Tuning a nanobody against a Flavobacteriales AAA+ ATPase domain-containing protein

Starting nanobody: DVQLQESGGGLVQAGGSLRLSCAASGSSYTPFEMGWWRQAPGKEREFVARIVAPVQKLLADSVKGRFTISIDSAENTLALQMNRLKPEDTAVYYCFAQDIKKYWGQGTQVTVSS

Target, an AAA+ ATPase domain-containing protein from Flavobacteriales: MSRALTVKNLYQKKFETFEFDGPWKEVFGNPSRSGIWLIYGKEKNGKTWGTLLLADYLSKFERVLYVSAEEGADMEFQRACQRAKIDKSSNMLIIEYEPIESLYKRLKTRKAPKIVVLDNLTMYNDELKASGIKKLKQDFPDTLFICVAHEERNKPYTAAATMASKLAKVIIRVQGLCLIVGGRVPGGNLNIDEEKAQLYHGTKK

A model of the two together, with the target as the first chain:
Amino acid sequence: MSRALTVKNLYQKKFETFEFDGPWKEVFGNPSRSGIWLIYGKEKNGKTWGTLLLADYLSKFERVLYVSAEEGADMEFQRACQRAKIDKSSNMLIIEYEPIESLYKRLKTRKAPKIVVLDNLTMYNDELKASGIKKLKQDFPDTLFICVAHEERNKPYTAAATMASKLAKVIIRVQGLCLIVGGRVPGGNLNIDEEKAQLYHGTKK
Amino acid sequence: DVQLQESGGGLVQAGGSLRLSCAASGSSYTPFEMGWWRQAPGKEREFVARIVAPVQKLLADSVKGRFTISIDSAENTLALQMNRLKPEDTAVYYCFAQDIKKYWGQGTQVTVSS
């Protein structure tokens, strides 16, 4: 049960944010280190590539747990990480699918990663649903959950993805090798440079 | 290409209401973002309200509690319900939609008299 706050208490409350730089700051600002983010798109549009580039950038700030639930840690995922030029020393841990109860136990440890990428919500369709996304946010208030969803009919697919989009501080649609960023951030487009495996901001649309 | 057509602007007394509409035509279109910006004389264009990933609604602080944004996906129509209007809400209201490219409507004038 959460405690009520006075306005004075609220104004005294301190919030941790990421101190982003370059095109990341231009598009995301300095967002909160906790909450829900949503990434959705089709694989052919660079969804996994863009998600890995984002996760790698975030790993500079905190340990990232990448749950490769749909793809697993197979040859194709390895090649995706290599294409994203993720360094061997990256502060990123990769696991395959595990039931949500097991993930909860992992996240309750003292050394738990503070950034969790759920790739993707479809693999948890029976376990999370809309209420499960709310519960994750409530149970882990200092953790950032980056929810990855399939795109169907130009929107995030599943009830859990819909709830994630309602709660998200950052929403990203991946289309045409471009991360279209919105939500409670400045917003903008981050394009994937295929040769350098980098995101750049320089196109007005 | 997407074409945006605003309607519903006009003159209203303070405390009154108006409903703006924006029709998105050309295709069965569900953009990443649709919304409204406004521009008062002598001021820069400012954000009013948007819908992101067709379900997340975000409103500017100056209009929260007074304005409501909605979308009818069956008709591709974006609406802005404006209640308890104030003279400072006087502006040209622009509809926009965004994917990789941004699309703007031509604007509709809203004038709120004292």
């Amino acid at each position: 049960m959460s405690r009520a706050l006075t306005v004075k208490n609220l104004y005294q409350k301190k919030f941790e944010t990421f101190e982003f730089d370059g095109p990341w700051k231009e598009v995301f600002g300095n967002p909160s280190r906790s909450g829900i983010w949503l990434i959705y798109g089709k694989e052919k549009n660079g969804k996994t590539w863009g998600t890995l580039l984002l996760a790698d950038y975030l790993s500079k700030f905190e340990r990232v747990l990448y749950v490769s639930a749909e793809e697993g840690a197979d040859m194709e995922f390895q090649r995706a990480c290599q294409r994203a030029k993720i360094d061997k020393s990256s502060n990123m841990l990769i696991i395959e699918y595990e039931p949500i109860e097991s993930l909860y136990k992992r996240l309750k440890t003292r050394k738990a990663p503070k950034i969790v990428v759920l790739d993707n919500l479809t693999m948890y369709n029976d376990e999370l649903k809309a209420s499960g996304i709310k519960k994750l946010k409530q149970d882990f208030p200092d953790t950032l959950f980056i929810c990855v969803a399939h795109e169907e009919r130009n929107k995030p697919y599943t009830a859990a993805a819909t709830m994630a989009s309602k709660l998200a501080k950052v929403i990203i649609r991946v289309q045409g090798l471009c991360l279209i960023v919105g939500g409670r951030v400045p917003g903008g487009n981050l394009n994937i440079d295929e040769e350098k495996a980098q995101l750049y901001h320089g196109t007005k649309k | 290409d997407v074409q945006l057509q605003e309607s519903g602007g006009g003159l209203v007394q303070a405390g009154g209401s108006l409903r703006l509409s924006c029709a998105a035509s050309g295709s069965s279109y569900t953009p990443f973002e649709m919304g409204w910006w406004r521009q008062a004389p002598g001021k820069e264009r400012e954000f009013v309200a948007r819908i992101v990933a067709p379900v997340q609604k975000l409103l500017a602080d100056s209009v929260k509690g007074r304005f409501t944004i909605s979308i009818d996906s069956a008709e591709n129509t974006l609406a802005l319900q404006m209640n308890r209007l104030k003279p400072e809400d006087t502006a040209v209201y622009y509809c926009f939609a965004q994917d990789i490219k941004k699309y703007w409507g031509q604007g509709t004038q809203v004038t709120v008299s004292s």

The nanobody, numbered sequentially, sits with CDR1 and CDR3 against the target's strands around Ile171, Arg173 and Ile180, while CDR2 reaches the helix carrying Ser165. All structures and outcomes here are computed predictions, not measurements. Each step mutates the template, meaning the best design so far. Mutated residues are always the binder's, and their contact partners the target's.

1. Phe32 lies against Tyr40, Ile171, Arg173 and Ile180 through Gly182, Val55 meets Thr162, Ser165 and Lys166, and Lys102 has no steady partner. What does F32L+V55A+K102R do to complex formation? Result: it is predicted to be strongly disfavoured. No reliable pose emerges. Shrinking two hydrophobic contact residues probably leaves gaps, though their effects cannot be separated.

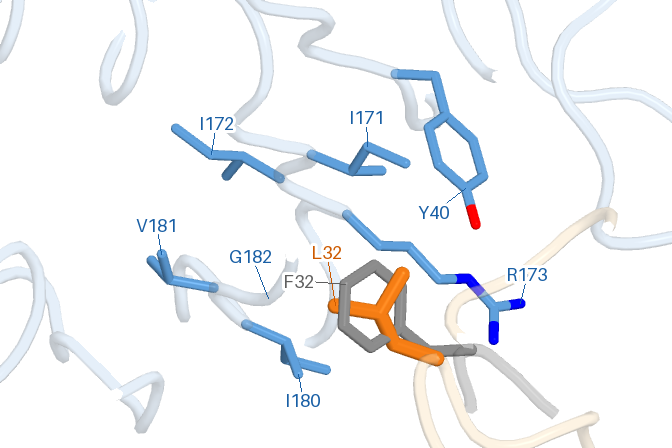
F32L near target Tyr40, Ile171 and Ile180, with the old side chain gray, the new one orange and target residues blue, as in all close-ups. Here and below, any dashes link polar atoms that lie close in one sampled model; the discussion ignores those that don't recur across predictions.

2. Val55 rests on the target helix, while Ile100 touches Gln175 and Ile180 and hydrogen-bonds to Asn189 through its backbone. Is V55H+I100H a better, worse or equivalent binder? Result: a much worse predicted binder. Its placement is uncertain. A polar imidazole may suit one or both greasy contacts poorly.

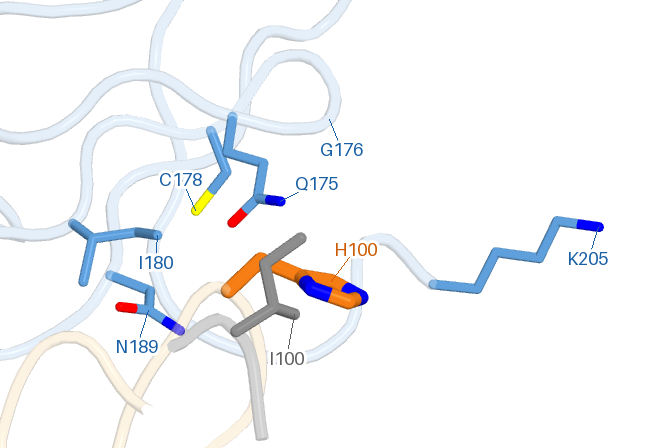
I100H near target Gln175, Ile180 and Asn189.

3. Gln56 hydrogen-bonds to the backbone of Ser165 and Ala168 and leans on Ile171. Does Q56W favour or disfavour binding? Result: it strongly disfavours predicted binding. The model finds no convincing arrangement, suggesting that a bulky indole fits here less well than a slim amide.

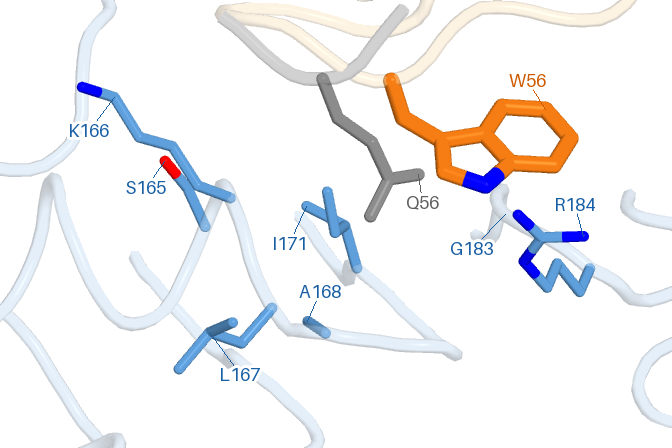
Q56W near target Ser165, Ala168 and Ile171.

4. Gln56 bonds to the target backbone, Asp99 forms a salt bridge with Arg173, and Ile100 covers Ile180. Would Q56E+D99K+I100V outcompete the template? Result: no, it is predicted to lose badly. No dependable complex forms in the model. Lys99 would bring positive charge toward Arg173, and Glu56 lacks glutamine's hydrogen-bond donor, so either could contribute.

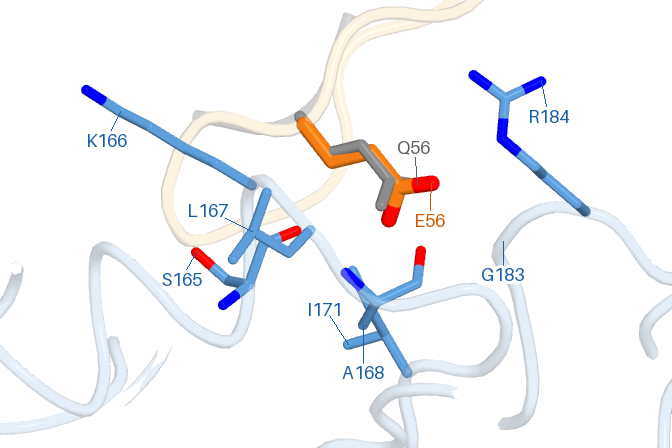
Q56E, with the variant laid onto the earlier pose, near target Ser165, Ala168 and Ile171.

5. Ala53 touches Tyr40 and Ile171, Ile100 touches Gln175 and Ile180, and Lys101 makes no lasting contact. Is binding enhanced by A53P+I100G+K101G? Result: no, predicted binding is greatly diminished. The pose is unresolved. Consecutive glycines may loosen CDR3 while removing its packing, and proline may distort CDR2.

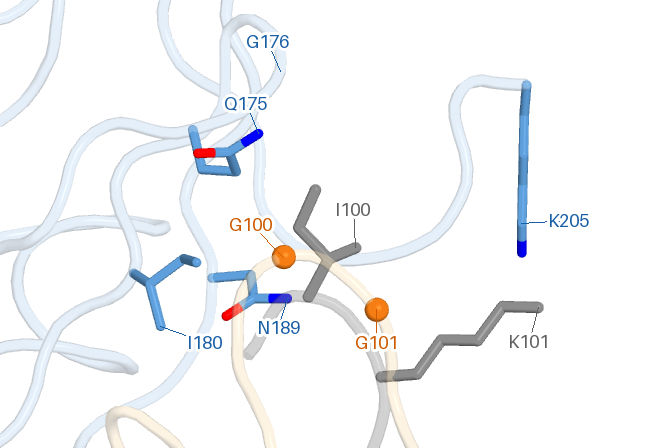
I100G+K101G near target Gln175, Ile180 and Asn189.

6. Leu58 grazes Gly183 and Arg184, Gln98 grazes Ile180 and Asn189, and Lys101 has no regular partner. Could L58I+Q98N+K101G cost the binder some grip? Result: yes, the predicted grip loosens. No trustworthy pose is found, and such faint original contacts do not explain why. The starting design remains the template.

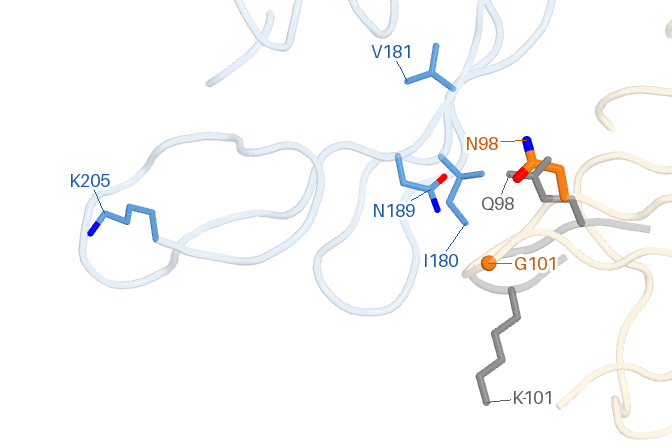
Q98N+K101G near target Ile180, Val181 and Asn189.

7. Pro54, in CDR2, rests against Lys155 in a target loop. How does P54N affect complex formation? Result: it is predicted to be favoured, and this variant becomes the template. Asn54 only brushes Lys155, while Ile100 gains contact with Cys178. Removing proline's backbone constraint may let the binder settle better, since the local contact offers no explanation.

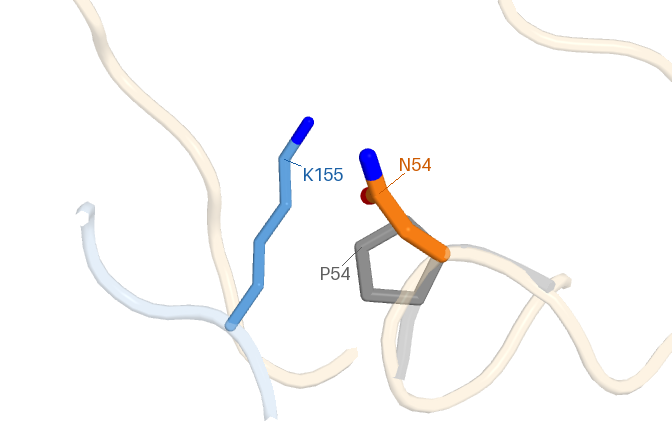
P54N beside target Lys155.

8. In this template, Leu58 lies against Gly183 and Arg184. Is L58F better, worse or equivalent? Result: much worse, by prediction. Phe58 keeps both partners, binder Tyr29 gains Asn154, and Ala53 loses Pro156. The ring may nudge the binder out of position, but these shifts hardly account for so large a drop.

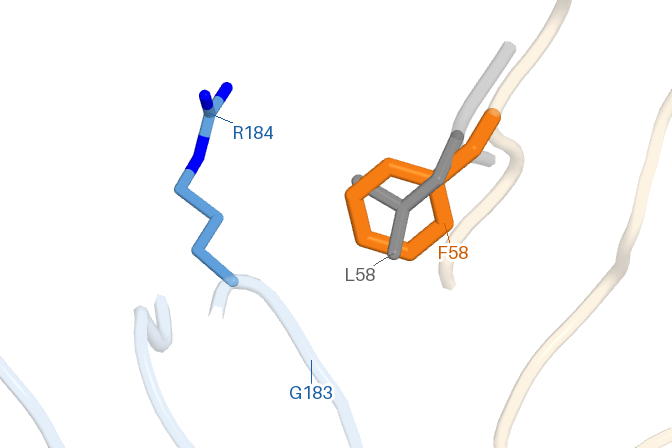
L58F beside target Gly183 and Arg184.

9. Gln98 just reaches Asn189, while Ile100 contacts Cys178 and Ile180 and bonds to Asn189 through its backbone. Does Q98R+I100R favour or disfavour binding? Result: it favours predicted binding, and both mutations enter the template. Arg98 hydrogen-bonds to Asn189 and the backbone of Val181 and Gly188, while Arg100 preserves isoleucine's contacts. Arginine's reach and multiple donors plausibly suit this strand edge, although the pair is tested together.

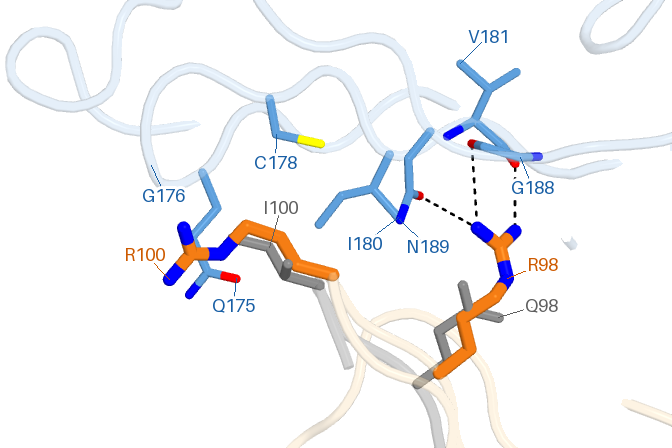
Q98R+I100R near target Cys178, Ile180, Val181, Gly188 and Asn189.

10. Phe32 occupies the patch formed by Tyr40, Ile171, Arg173 and Ile180 through Gly182. Would F32W outcompete the template? Result: no, it is expected to lose by a wide margin. Trp32 hydrogen-bonds to Tyr40 and Arg98 picks up packing against Gly188, but Ala53 loses Tyr40 and Pro156, and Val55 loses Thr162. The larger ring seems to push CDR2 away.

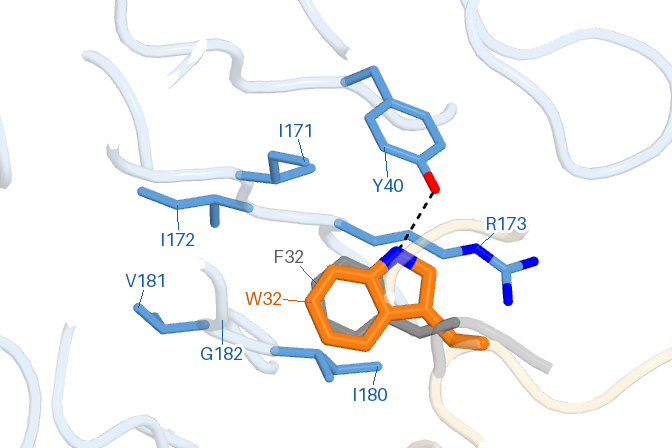
F32W near target Tyr40, Ile171, Arg173 and Ile180.

11. Phe32 spans that same patch, and Asn54 now rests on Lys155. Is binding enhanced by F32A+N54K? Result: no, predicted binding is diminished. Ala32 retains only Arg173. Lys54 keeps Lys155 and bonds to the backbone of Arg153, and Asp99 gains a backbone bond to Asn189. These additions apparently cannot repay the lost aromatic packing.

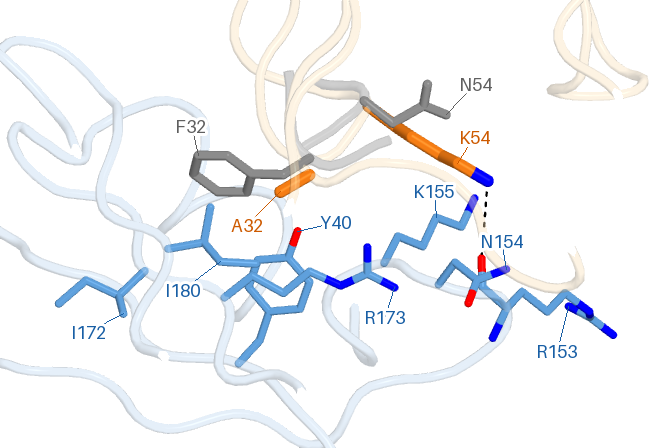
F32A+N54K near target Tyr40, Arg153, Lys155 and Arg173.

12. Arg98 hydrogen-bonds to Val181, Gly188 and Asn189. Could R98M cost the binder some grip? Result: yes, the modelled grip loosens. Met98 merely skims Ile180, Val181 and Asn189, and Leu58 loses Arg184. Methionine is long but cannot donate side-chain hydrogen bonds, which suggests that arginine's polar tip is what counts.

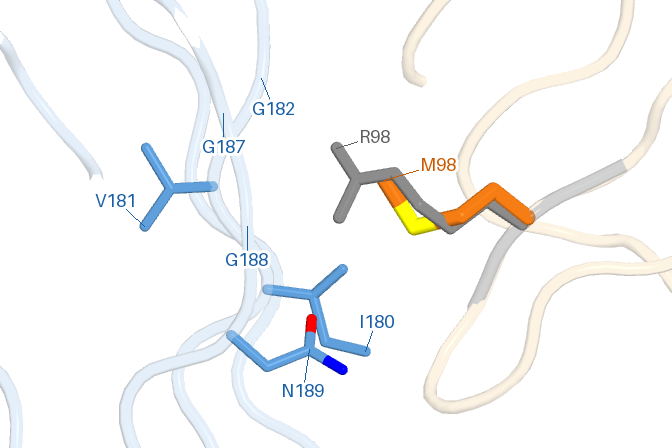
R98M near target Val181, Gly188 and Asn189.

13. Phe32 and Val52 both press on Ile171, with Phe32 also covering the surrounding strands. What does F32M+V52P do to complex formation? Result: it is predicted to be heavily disfavoured. The binder has no well-defined placement. Flexible methionine may replace a flat ring poorly, and proline may bend CDR2.

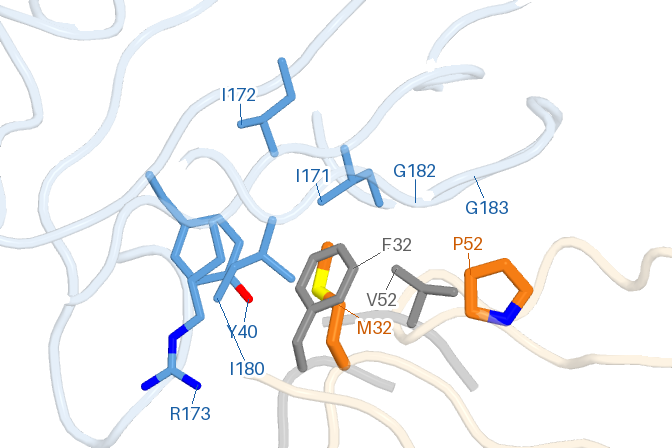
F32M+V52P near target Tyr40, Ile171 and Ile180.

14. Val55 contacts Thr162, Ser165 and Lys166, Lys57 has no steady partner, and Leu58 meets Gly183 and Arg184. Is V55Y+K57T+L58I better, worse or equivalent? Result: a better predicted binder, and the new template. Tyr55 keeps the helix contacts and adds Lys155 and Pro156, Thr57 grazes Arg184, and Ile58 retains leucine's partners. A ring bridging helix and loop is a plausible reason, though no step isolates it.

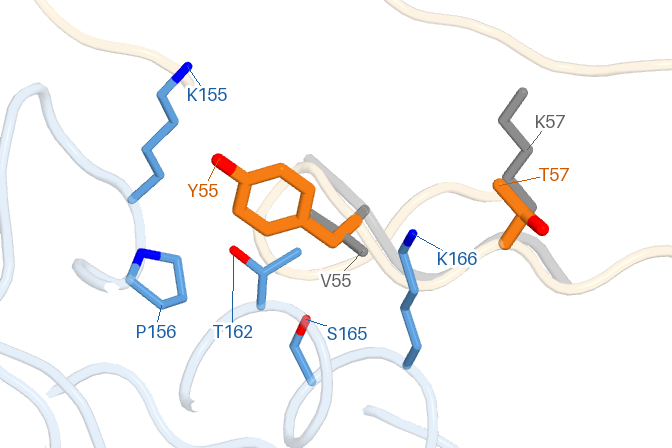
V55Y+K57T near target Lys155, Pro156, Thr162, Ser165 and Lys166.

15. Ala53 touches Tyr40, Pro156 and Ile171, Gln56 bonds to Ser165 and Ala168, and Arg100 lies on Cys178 and Ile180. Does A53S+Q56W+R100K favour or disfavour binding? Result: it sharply disfavours predicted binding. Ser53 keeps only Ile171, while Lys100 loses Ile180 and bonds to the Gly176 backbone. Trp56 retains both hydrogen bonds and adds packing, and Asp99 bonds to Asn189, yet Arg50 loses its bond to Gly183, and Asn54 and Tyr55 leave Lys155. Tryptophan's bulk may displace CDR2, consistent with step 3.

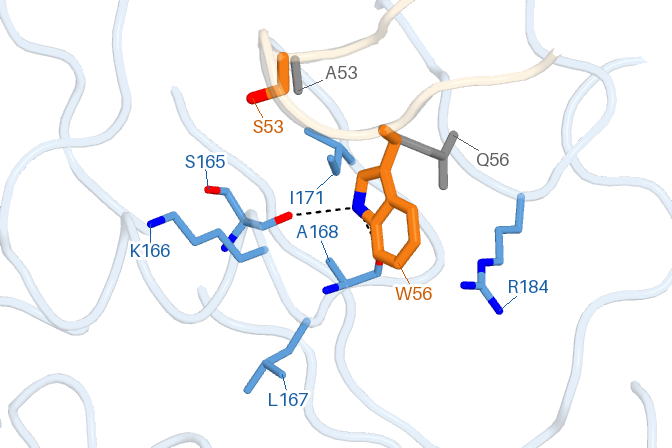
A53S+Q56W, with the old binder laid onto the new pose, near target Ser165, Ala168, Ile171 and Arg184.

16. Thr30 lightly touches Arg153, Asn154 and Arg173, while Phe32 covers the patch around Ile171 and Ile180. Would T30G+F32P outcompete the template? Result: no, it is predicted to fall far behind. No credible pose results. Losing the ring probably matters, and both mutations could reshape CDR1.

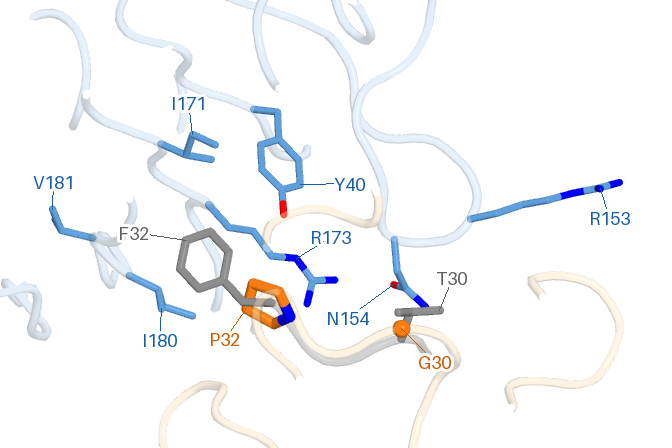
T30G+F32P near target Tyr40, Asn154, Ile171 and Arg173.

17. Tyr29 has no consistent partner, Ile58 rests on Gly183 and Arg184, and Arg98 bonds to Val181 and Asn189. Is binding enhanced by Y29H+I58S+R98Q? Result: no, computed binding is diminished. His29 only brushes Asn154, Ser58 only brushes Arg184, and Gln98 holds no steady contact. Glutamine seems too short to replace arginine, and reduced packing at 58 may add to the loss.

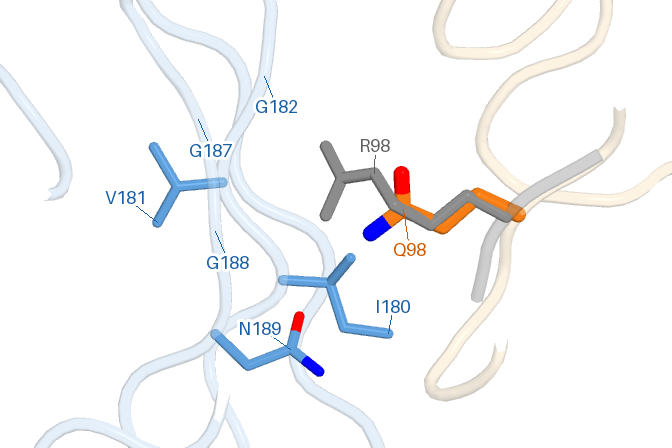
R98Q near target Val181, Gly188 and Asn189.

18. Phe32 still sits against Tyr40, Ile171, Arg173 and Ile180 through Gly182. Could F32G cost the binder some grip? Result: yes, the predicted grip loosens greatly. The model cannot place the binder reliably. Glycine presumably leaves the patch bare and makes CDR1 more flexible.

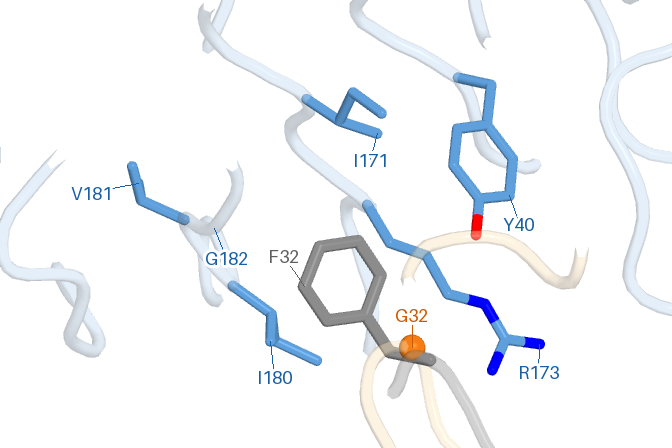
F32G near target Tyr40, Ile171, Arg173 and Ile180.

The best design is the template from step 14, carrying P54N+V55Y+K57T+L58I+Q98R+R100 as its changed positions, with Arg100 coming from I100R. It is predicted to bind far better than the start, and its interface is modelled with confidence.

Final nanobody: DVQLQESGGGLVQAGGSLRLSCAASGSSYTPFEMGWWRQAPGKEREFVARIVANYQTILADSVKGRFTISIDSAENTLALQMNRLKPEDTAVYYCFARDRKKYWGQGTQVTVSS

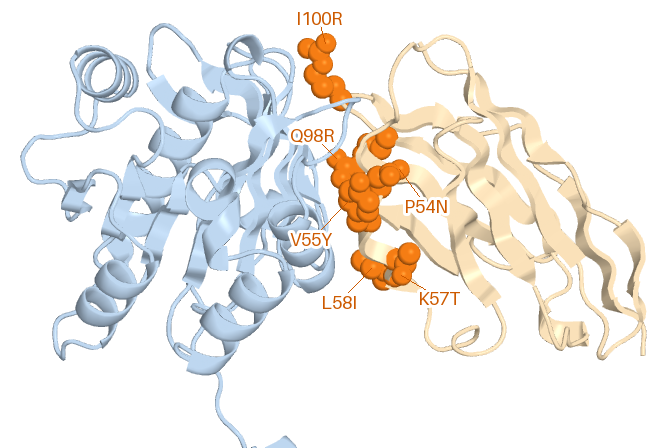
The final complex, with the target pale blue, the binder pale orange and side chains that differ from the start as orange spheres.

The predictions favour phenylalanine at binder position 32, covering the target patch around Tyr40, Ile171 and Ile180. Every variant replacing it, whether with something larger or smaller, fares worse. In CDR3, they favour a long hydrogen-bond donor, Arg98, reaching Val181 and Asn189. Beside it, the best design keeps acidic Asp99 opposite Arg173 and lays the long chain of Arg100 across Cys178 and Ile180.

In CDR2, the favoured arrangement has small Val52 and Ala53 against Ile171, asparagine rather than proline at 54, and Tyr55 spanning helix and loop. Arg50 and Gln56 hydrogen-bond to the target backbone, and an aliphatic leucine or isoleucine at 58 meets Gly183 and Arg184. The predictions argue against tryptophan at 32 or 56, phenylalanine at 58, and removing the polar tip at 98. Charge reversal at 99 and new prolines in the contact loops also look unpromising, though these are tested only alongside other mutations.